Scientist: The target is malonyl-[acyl-carrier protein] O-methyltransferase from Fundidesulfovibrio: MPWDLDDLARYERWLASRRGAYALAQEFRLLESLISAWPRRGRTLLEIGCGPGVFLEFFHHAGYDVTGLDKSPVMAHAARKRLGHRAEVNLGDCEALPYEDNQFDVAALLTVLEFVPDPEAALREAVRVARSAVIVGYLNRWSFYRLCAGKGSIVRRGEWFTPLGMHALARKVTGHAPAAHASVLPGPPWTWRPGFPLWGLGRMALPLPVGAYCGAVLDLTLDAPLTGLPARAFAQPS

The starting design is a 70-residue minibinder: DEPKEAAEKMLDMFEEMAEEAESNPDYAEFAIEMMKAQFELFKAFFGGKFTTDEFDELEDRFEELVRRLR

Co-folded model of the target and the binder:
């Protein structure tokens, strides 16, 4: 569902708030942890569903040659305004990307799959256009944010994923469990602030997908046959 | 009242986790690990707002869900 000018204004107000700024900083830390093992210099990245370009700008500063795509003309315009010459931004549909196979080194889907009619088709398109990796960021249905967030926010219009559901989808599409996963914002929204006493944990990405925002990296460079190594990535013996 | 409501919502979430893990049995240990981590977070945020007896009851209900997945 494409965002309009009111949605953009609401999102910008959220990001300007103390809680929203804190949440965004944690989401950036999540993304940094997910990309840290991957080369960036000279690498291309497509952000699918780039919105107003907040994460597109993050990836640019991280060293990627970035391209954005969004279905909403309002969002694409906002992203072009934010990035200027630093990125190309295209109008397009994530379920039928206007790009060739393996056109980009990396593709990113950040808070996109919750809002599309066919998330499997969207993920297959991301995998098709990416040579090396797909990064997925998603809202965690199994989080205190889900339990405690107020009603009526725009993000609650989406179909939130469980970590099992997302990892199963990744395995279905690529044949492998995600190579890396992490999360941020493990507490309810009233804990989303600097200096909250428990946030030695809240200042860095957690290895378990318990936070409100989860990320996973799908490694497309694996030599082994598609196997579903979920036992080592998800279900550790207790 | 609000801590008790949060506890019931968390247990409802754990029930949902267990149901999904039963549909994806390769992920049973992952679901158990997630429930354990979430329960530890709940104790960190709300633990001081429960009596020992109330907390023991929550722990019993949690352990029953874990046993269901094993």
């Amino acid at each position: 569902m494409p965002w309009d000018l009111d949605d953009l204004a609401r999102y910008e107000r959220w990001l300007a708030s103390r809680r929203g700024a804190y949440a965004l900083a944690q989401e950036f830390r999540l993304l940094e942890s997910l990309i840290s093992a991957w080369p960036r210099r000279g690498r291309t990245l497509l952000e699918i569903g780039c919105g107003p370009g907040v994460f597109l700008e993050f990836f640019h500063h991280a060293g990627y040659d970035v391209t954005g795509l969004d279905k909403s003309p309002v969002m694409a315009h906002a992203a072009r305004k934010r990035l200027g010459h630093r990125a190309e931004v295209n109008l397009g549909d994530c379920e039928a990307l206007p790009y060739e196979d393996n056109q980009f080194d990396v593709a990113a889907l950040l808070t996109v799959l919750e809002f599309v009619p066919d998330p499997e088709a969207a993920l297959r398109e991301a995998v098709r256009v990416a040579r090396s990796a797909v990064i997925v960021g998603y809202l965690n249905r199994w989080s205190f944010y889900r339990l405690c967030a107020g009603k009526g926010s725009i993000v609650r219009r989406g179909e939130w994923f469980t970590p099992l559901g997302m990892h199963a989808l990744a395995r279905k599409v690529t044949g492998h469990a995600p190579a890396a996963h992490a999360s941020v914002l493990p507490g309810p929204p009233w804990t989303w602030r600097p200096g909250f006493p428990l946030w030695g944990l809240g200042r860095m990405a957690l290895p378990l997908p318990v936070g409100a925002y989860c990320g996973a990296v799908l490694d497309l460079t694996l030599d082994a046959p598609l196997t579903g190594l979920p036992a080592r990535a998800f279900a550790q013996p207790s | 009242d609000e801590p008790k409501e949060a506890a019931e919502k968390m247990l409802d979430m754990f029930e949902e986790m267990a149901e999904e893990a039963e549909s994806n049995p390769d992920y049973a240990e992952f679901a158990i690990e997630m429930m354990k981590a979430q329960f530890e977070l709940f104790k960190a945020f709300f633990g001081g707002k429960f009596t020992t007896d109330e907390f023991d009851e929550l722990e019993d209900r949690f352990e029953e869900l874990v046993r269901r997945l094993r």

Where do they meet?

Colleague: On a largely hydrophobic surface. Binder helix 1 lies against target Trp142 and Leu147, while helix 2 runs from target Leu164 past Val210 and Phe144 to Pro188. Every residue numbered above 70 is the target's; the others we discuss are the binder's. All structures and changes in binding here are computed, not measured.

Scientist: Binder Phe45, in helix 2, nestles among target residues including Phe144, Pro188, Phe196 and Leu198. What does p.Phe45His do?

Colleague: It is predicted to weaken binding greatly relative to the parent, meaning the best design so far. Histidine loses Phe144 and Leu198, and is probably too polar for this patch.

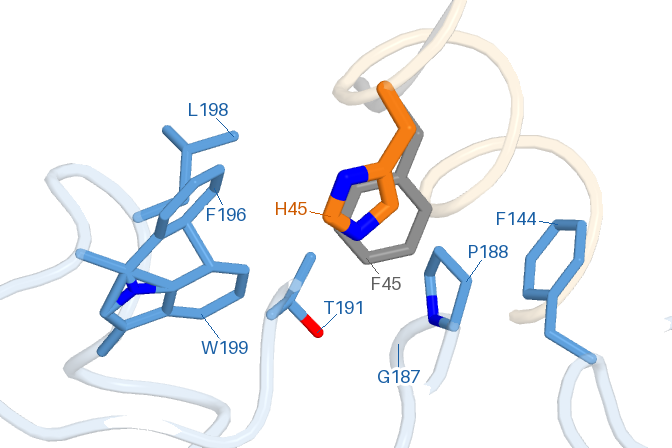
Binder p.Phe45His near target Phe144, Pro188 and Phe196, with the old side chain gray, the new one orange and target residues blue. Throughout, dashed lines are the polar contacts of just the one model drawn; the text goes by what most predictions agree on, which may be fewer bonds.

Scientist: Ala37, in helix 2, grazes target Leu208 and Val210. What about p.Ala37Tyr?

Colleague: That variant scores below the parent. Tyrosine rests against both and reaches Leu206, so the contacts don't explain the loss.

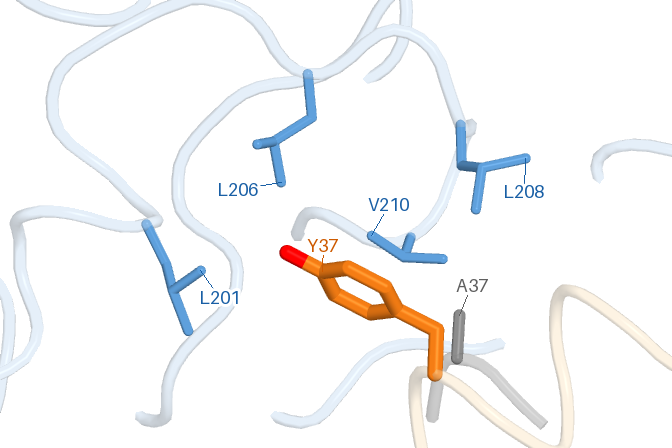
Binder p.Ala37Tyr near target Leu206, Leu208 and Val210.

Scientist: And p.Ala21Arg with p.Phe45Leu? Ala21, in helix 1, brushes target Leu164; Phe45 occupies the Pro188 patch.

Colleague: The pair scores about level, so the parent stays. Arginine still only brushes Leu164. Leucine meets Pro188, Trp190, Phe196 and Leu198, suggesting that a sizable aliphatic group can replace the ring.

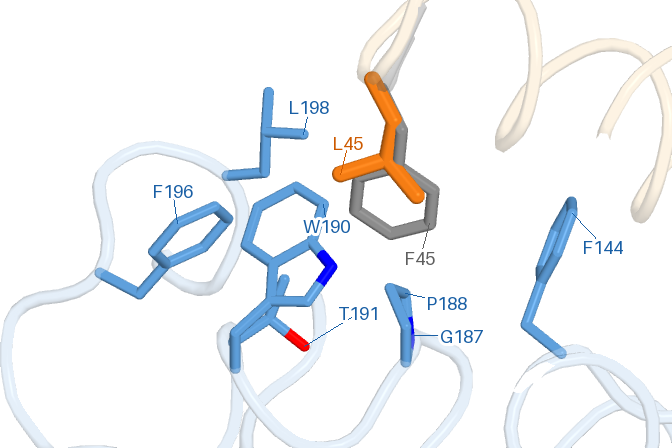
Binder p.Phe45Leu near target Pro188, Trp190 and Phe196.

Scientist: Met34, in helix 2, lies on target Pro209 and Val210. Suppose p.Met34Tyr comes with p.Phe45Val at the Pro188 patch?

Colleague: That is computed to be strongly unfavorable. Tyrosine adds hydrogen bonds to Asn140 and the target backbone, but valine retains only Pro188, and binder Glu20 loses Thr162. An underfilled patch may be responsible, though the mutations aren't separated.

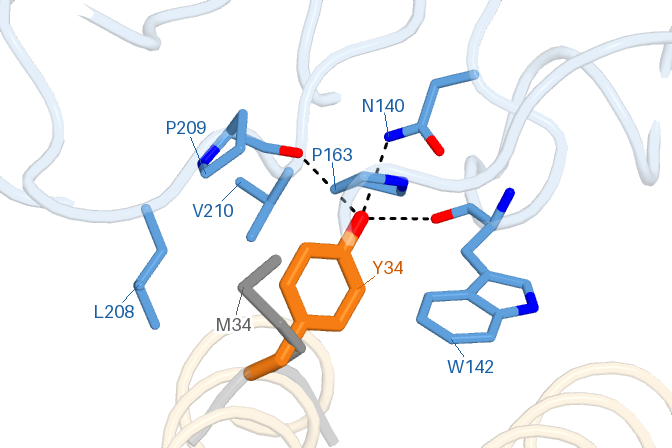
Binder p.Met34Tyr near target Asn140, Trp142 and Pro209.

Scientist: Glu20, in helix 1, hydrogen-bonds to target Thr162 and the Gly165 backbone. Phe30, in helix 2, touches Pro163, Leu164 and Pro209. How does p.Glu20Asn with p.Phe30Tyr fare?

Colleague: It is predicted to weaken binding. Asparagine, probably too short, loses both hydrogen bonds, and tyrosine loses Pro163. Either could matter.

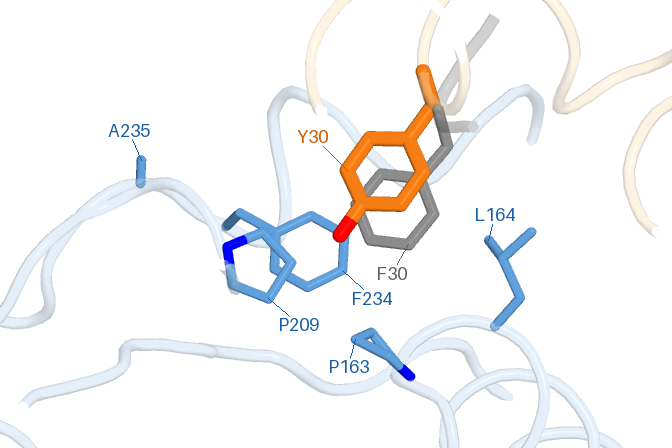
Binder p.Phe30Tyr near target Pro163, Leu164 and Pro209.

Scientist: Leu41, in helix 2, sits against target Phe144, Pro186 and Val210. What about p.Leu41Lys?

Colleague: It scores far below the parent. No reliable bound arrangement emerges, plausibly because burying a charge among those nonpolar groups is costly.

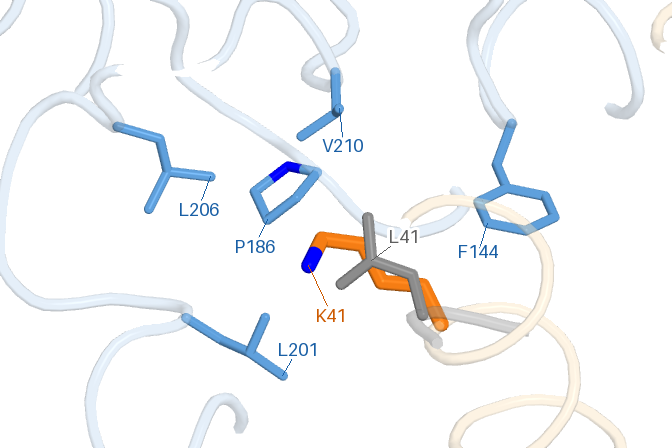
Binder p.Leu41Lys near target Phe144, Pro186 and Val210.

Scientist: Ala6, in helix 1, makes no consistent target contact. And p.Ala6Met?

Colleague: That is predicted to strengthen binding, and the variant becomes the parent. Methionine reaches Leu147, probably extending the hydrophobic interface. Elsewhere, binder Phe46 gains Pro188, while Phe45 loses Phe144 and Trp199.

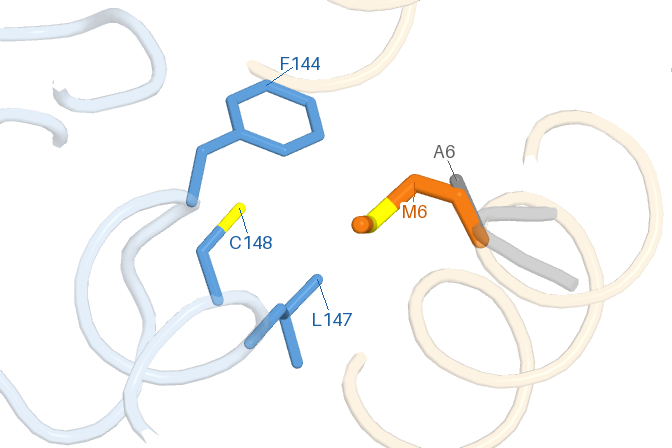
Binder p.Ala6Met near target Phe144, Leu147 and Cys148.

Scientist: Phe45 now touches target Gly187, Pro188, Trp190, Thr191, Phe196 and Leu198. What does p.Phe45Thr do?

Colleague: It is computed to be unfavorable. Threonine keeps only Pro188 and Trp190, and seems too small and polar for the space.

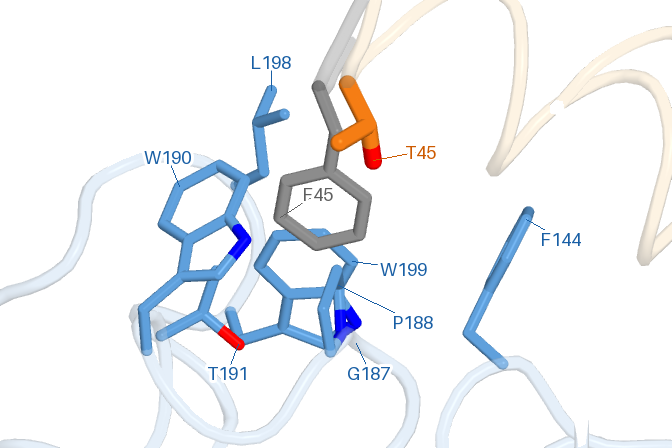
Binder p.Phe45Thr near target Pro188, Trp190 and Leu198.

Scientist: In helix 2, Phe30 now meets target Leu164, His167, His181 and Pro209, and Phe42 meets Phe144. How about p.Phe30Tyr with p.Phe42Tyr?

Colleague: Together they score below the parent. Tyr30 trades the histidines for Pro163, and Tyr42 keeps Phe144. A hydroxyl may be poorly accommodated at either position.

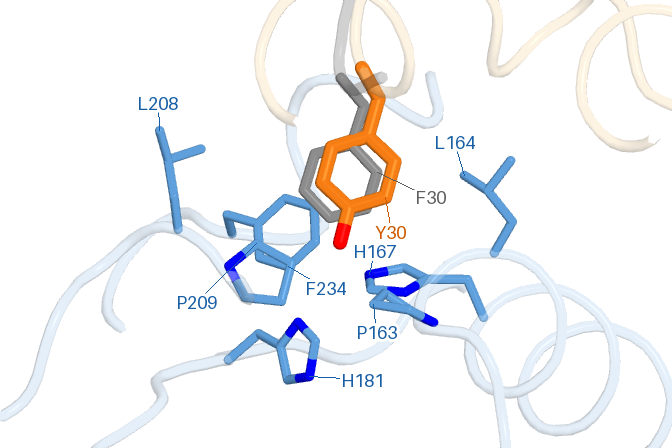
Binder p.Phe30Tyr near target Pro163, His167 and His181.

Scientist: Tyr27, in helix 2, leans on target Leu164 and His167. And p.Tyr27Lys?

Colleague: Predicted binding is essentially unchanged, and the parent stays. Lysine keeps Leu164, perhaps through its hydrocarbon stem, so the ring looks dispensable.

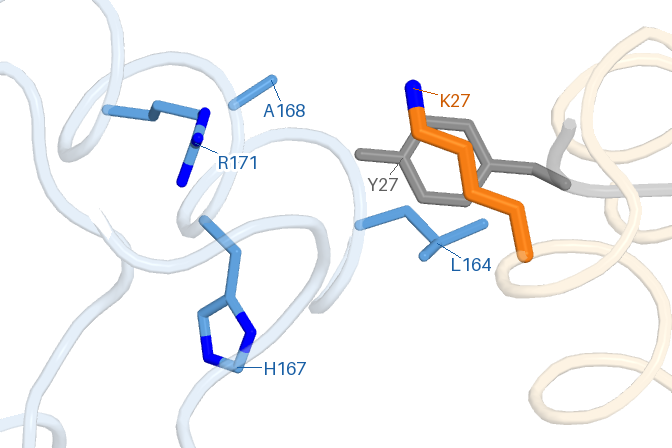
Binder p.Tyr27Lys near target Leu164 and His167.

Scientist: What does p.Phe45His do in this parent, where Phe45 still covers the Pro188 patch?

Colleague: It is predicted to weaken binding. Histidine holds Pro188, Thr191 and Leu198 but loses Gly187, Trp190 and Phe196, again suggesting that this ring is too polar.

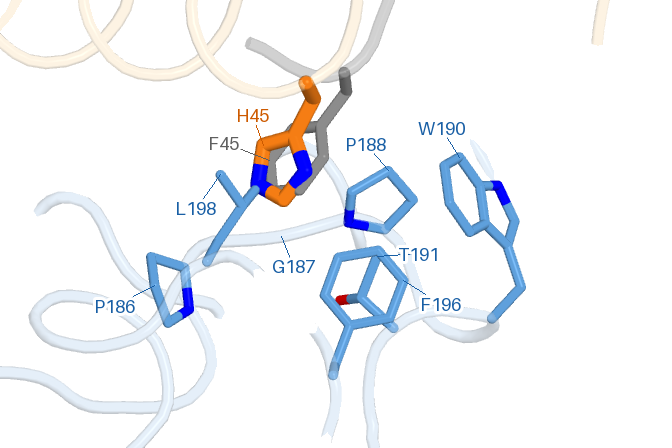
Binder p.Phe45His near target Pro188, Trp190 and Phe196.

Scientist: Consider p.Phe45Tyr at that patch, with p.Glu2Lys at a loop position lacking stable target contact.

Colleague: The variant scores about even with the parent and isn't kept. Lys2 remains unengaged. Tyrosine retains all of phenylalanine's partners except Trp190, so its large ring apparently serves similarly.

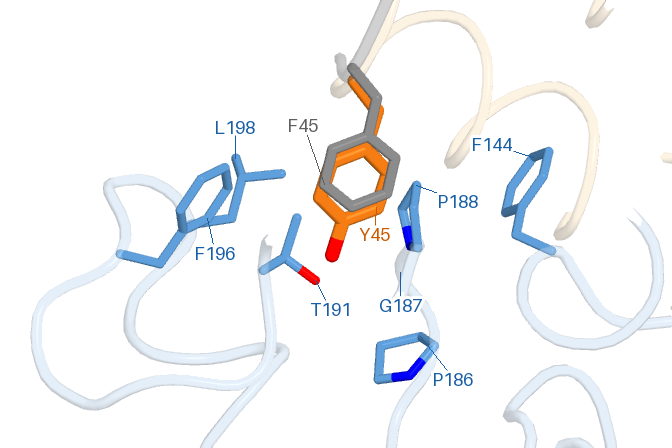
Binder p.Phe45Tyr near target Pro188, Phe196 and Leu198.

Scientist: Phe42 rests on target Phe144. What about p.Phe42Ile?

Colleague: The mutation is computed to be unfavorable. Isoleucine still touches Phe144, as binder Met6 and Met10 now do, but Met34 loses Val210 and Phe46 loses Pro188. A branched side chain may fit less well than a flat ring.

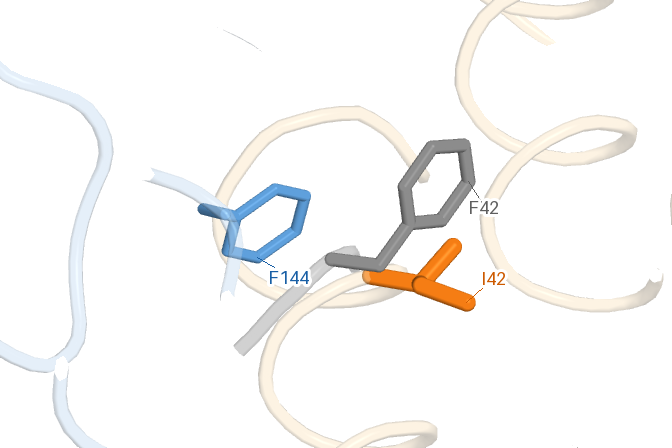
Binder p.Phe42Ile near target Phe144.

Scientist: Met6 contacts target Leu147, and Glu33, in helix 2, contacts Leu208. How does p.Met6Glu with p.Glu33Asn score?

Colleague: Below the parent. Both new residues only skim those leucines. Lost nonpolar packing is a likely cause, at either position or both.

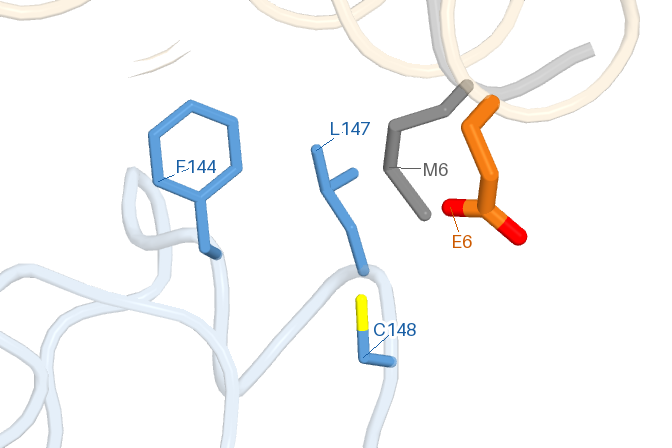
Binder p.Met6Glu near target Leu147 and Cys148.

Scientist: Glu16, in helix 1, grazes target Trp142, while Met34 now touches Trp142, Pro163, Leu164, Pro209 and Val210. And p.Glu16Leu with p.Met34Gln?

Colleague: The pair is predicted to weaken binding. Leucine settles against Trp142, but glutamine has only Pro163 and a hydrogen bond to the Pro209 backbone. Those gains may not repay methionine's lost packing.

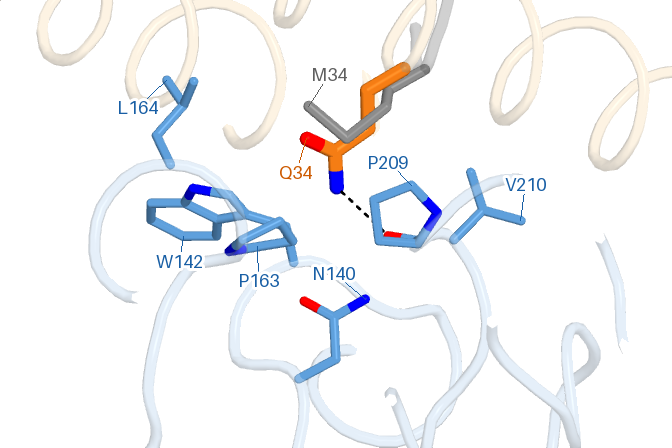
Binder p.Met34Gln near target Pro163, Pro209 and Val210.

Scientist: In helix 1, Lys9 lies along target Leu147 and Ala21 brushes Leu164. What about p.Lys9Met with p.Ala21Met?

Colleague: That is computed to be highly unfavorable. Each methionine contacts the corresponding leucine. Binder Phe30 loses His167 and His181, and Phe46 loses Pro188, but the contacts don't clearly explain so large a drop.

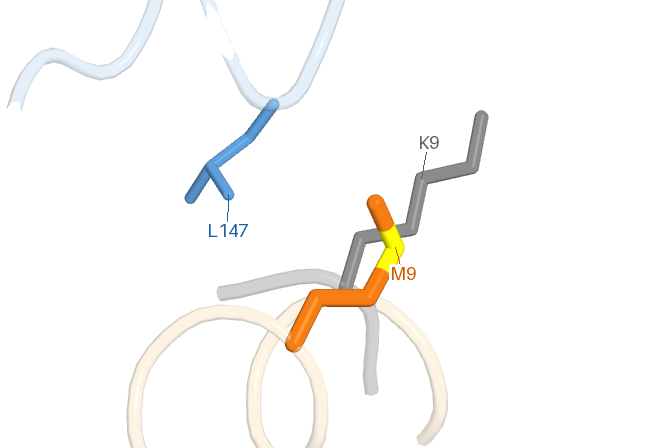
Binder p.Lys9Met near target Leu147.

Scientist: Gln38, in helix 2, touches target Val210 and hydrogen-bonds to its backbone and that of Trp142. Phe62, in helix 3, has no lasting target contact. What does p.Gln38His with p.Phe62Gln do?

Colleague: It scores above the parent, and both mutations are kept. Histidine gives up the Val210 hydrogen bond, retains the other contacts and adds Phe144. Its ring may usefully combine packing with hydrogen bonding, though Gln62, still off the interface, could contribute indirectly.

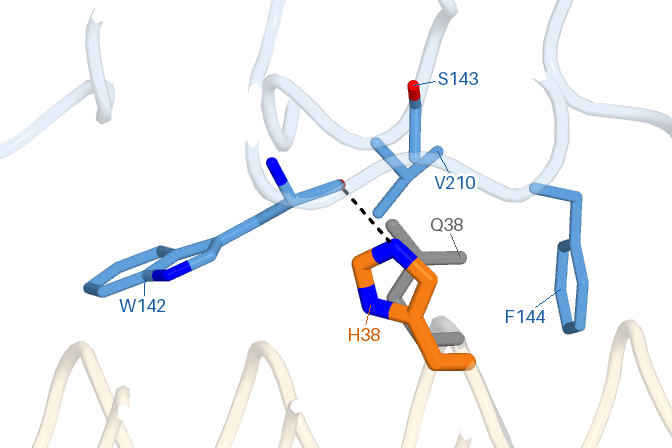
Binder p.Gln38His near target Trp142, Phe144 and Val210.

Scientist: Which design is best overall?

Colleague: The one carrying p.Ala6Met, p.Gln38His and p.Phe62Gln. It scores far above the start, with a confidently predicted interface. Its sequence is: DEPKEMAEKMLDMFEEMAEEAESNPDYAEFAIEMMKAHFELFKAFFGGKFTTDEFDELEDRQEELVRRLR

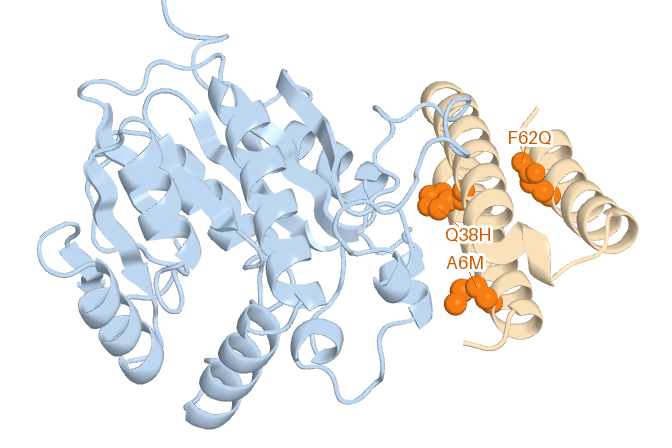
The final complex, with the target pale blue, the binder pale orange, and binder Met6, His38 and Gln62 as orange spheres.

Scientist: So what does this target want from a binder?

Colleague: The predictions favor a hydrophobic face on helix 2: Phe30 and Met34 around target Pro209, Leu41 and Phe42 against Phe144, and a large, mostly nonpolar residue at 45 by Pro188. Phenylalanine suits that position, and leucine or tyrosine appears tolerated. On helix 1, they favor Met6 reaching target Leu147, with Met13 and Met17 covering Trp142.

The modelled polar anchors include binder His38 to the Trp142 backbone, Glu20 to Thr162 and Gly165, and Glu16 in a salt bridge with Arg141, though no variant isolates their contributions.

The predictions argue against lysine at 41, histidine or threonine at 45, isoleucine at 42 and tyrosine at 37. They favor nonpolar packing at particular positions, and added bulk alone does not reliably help.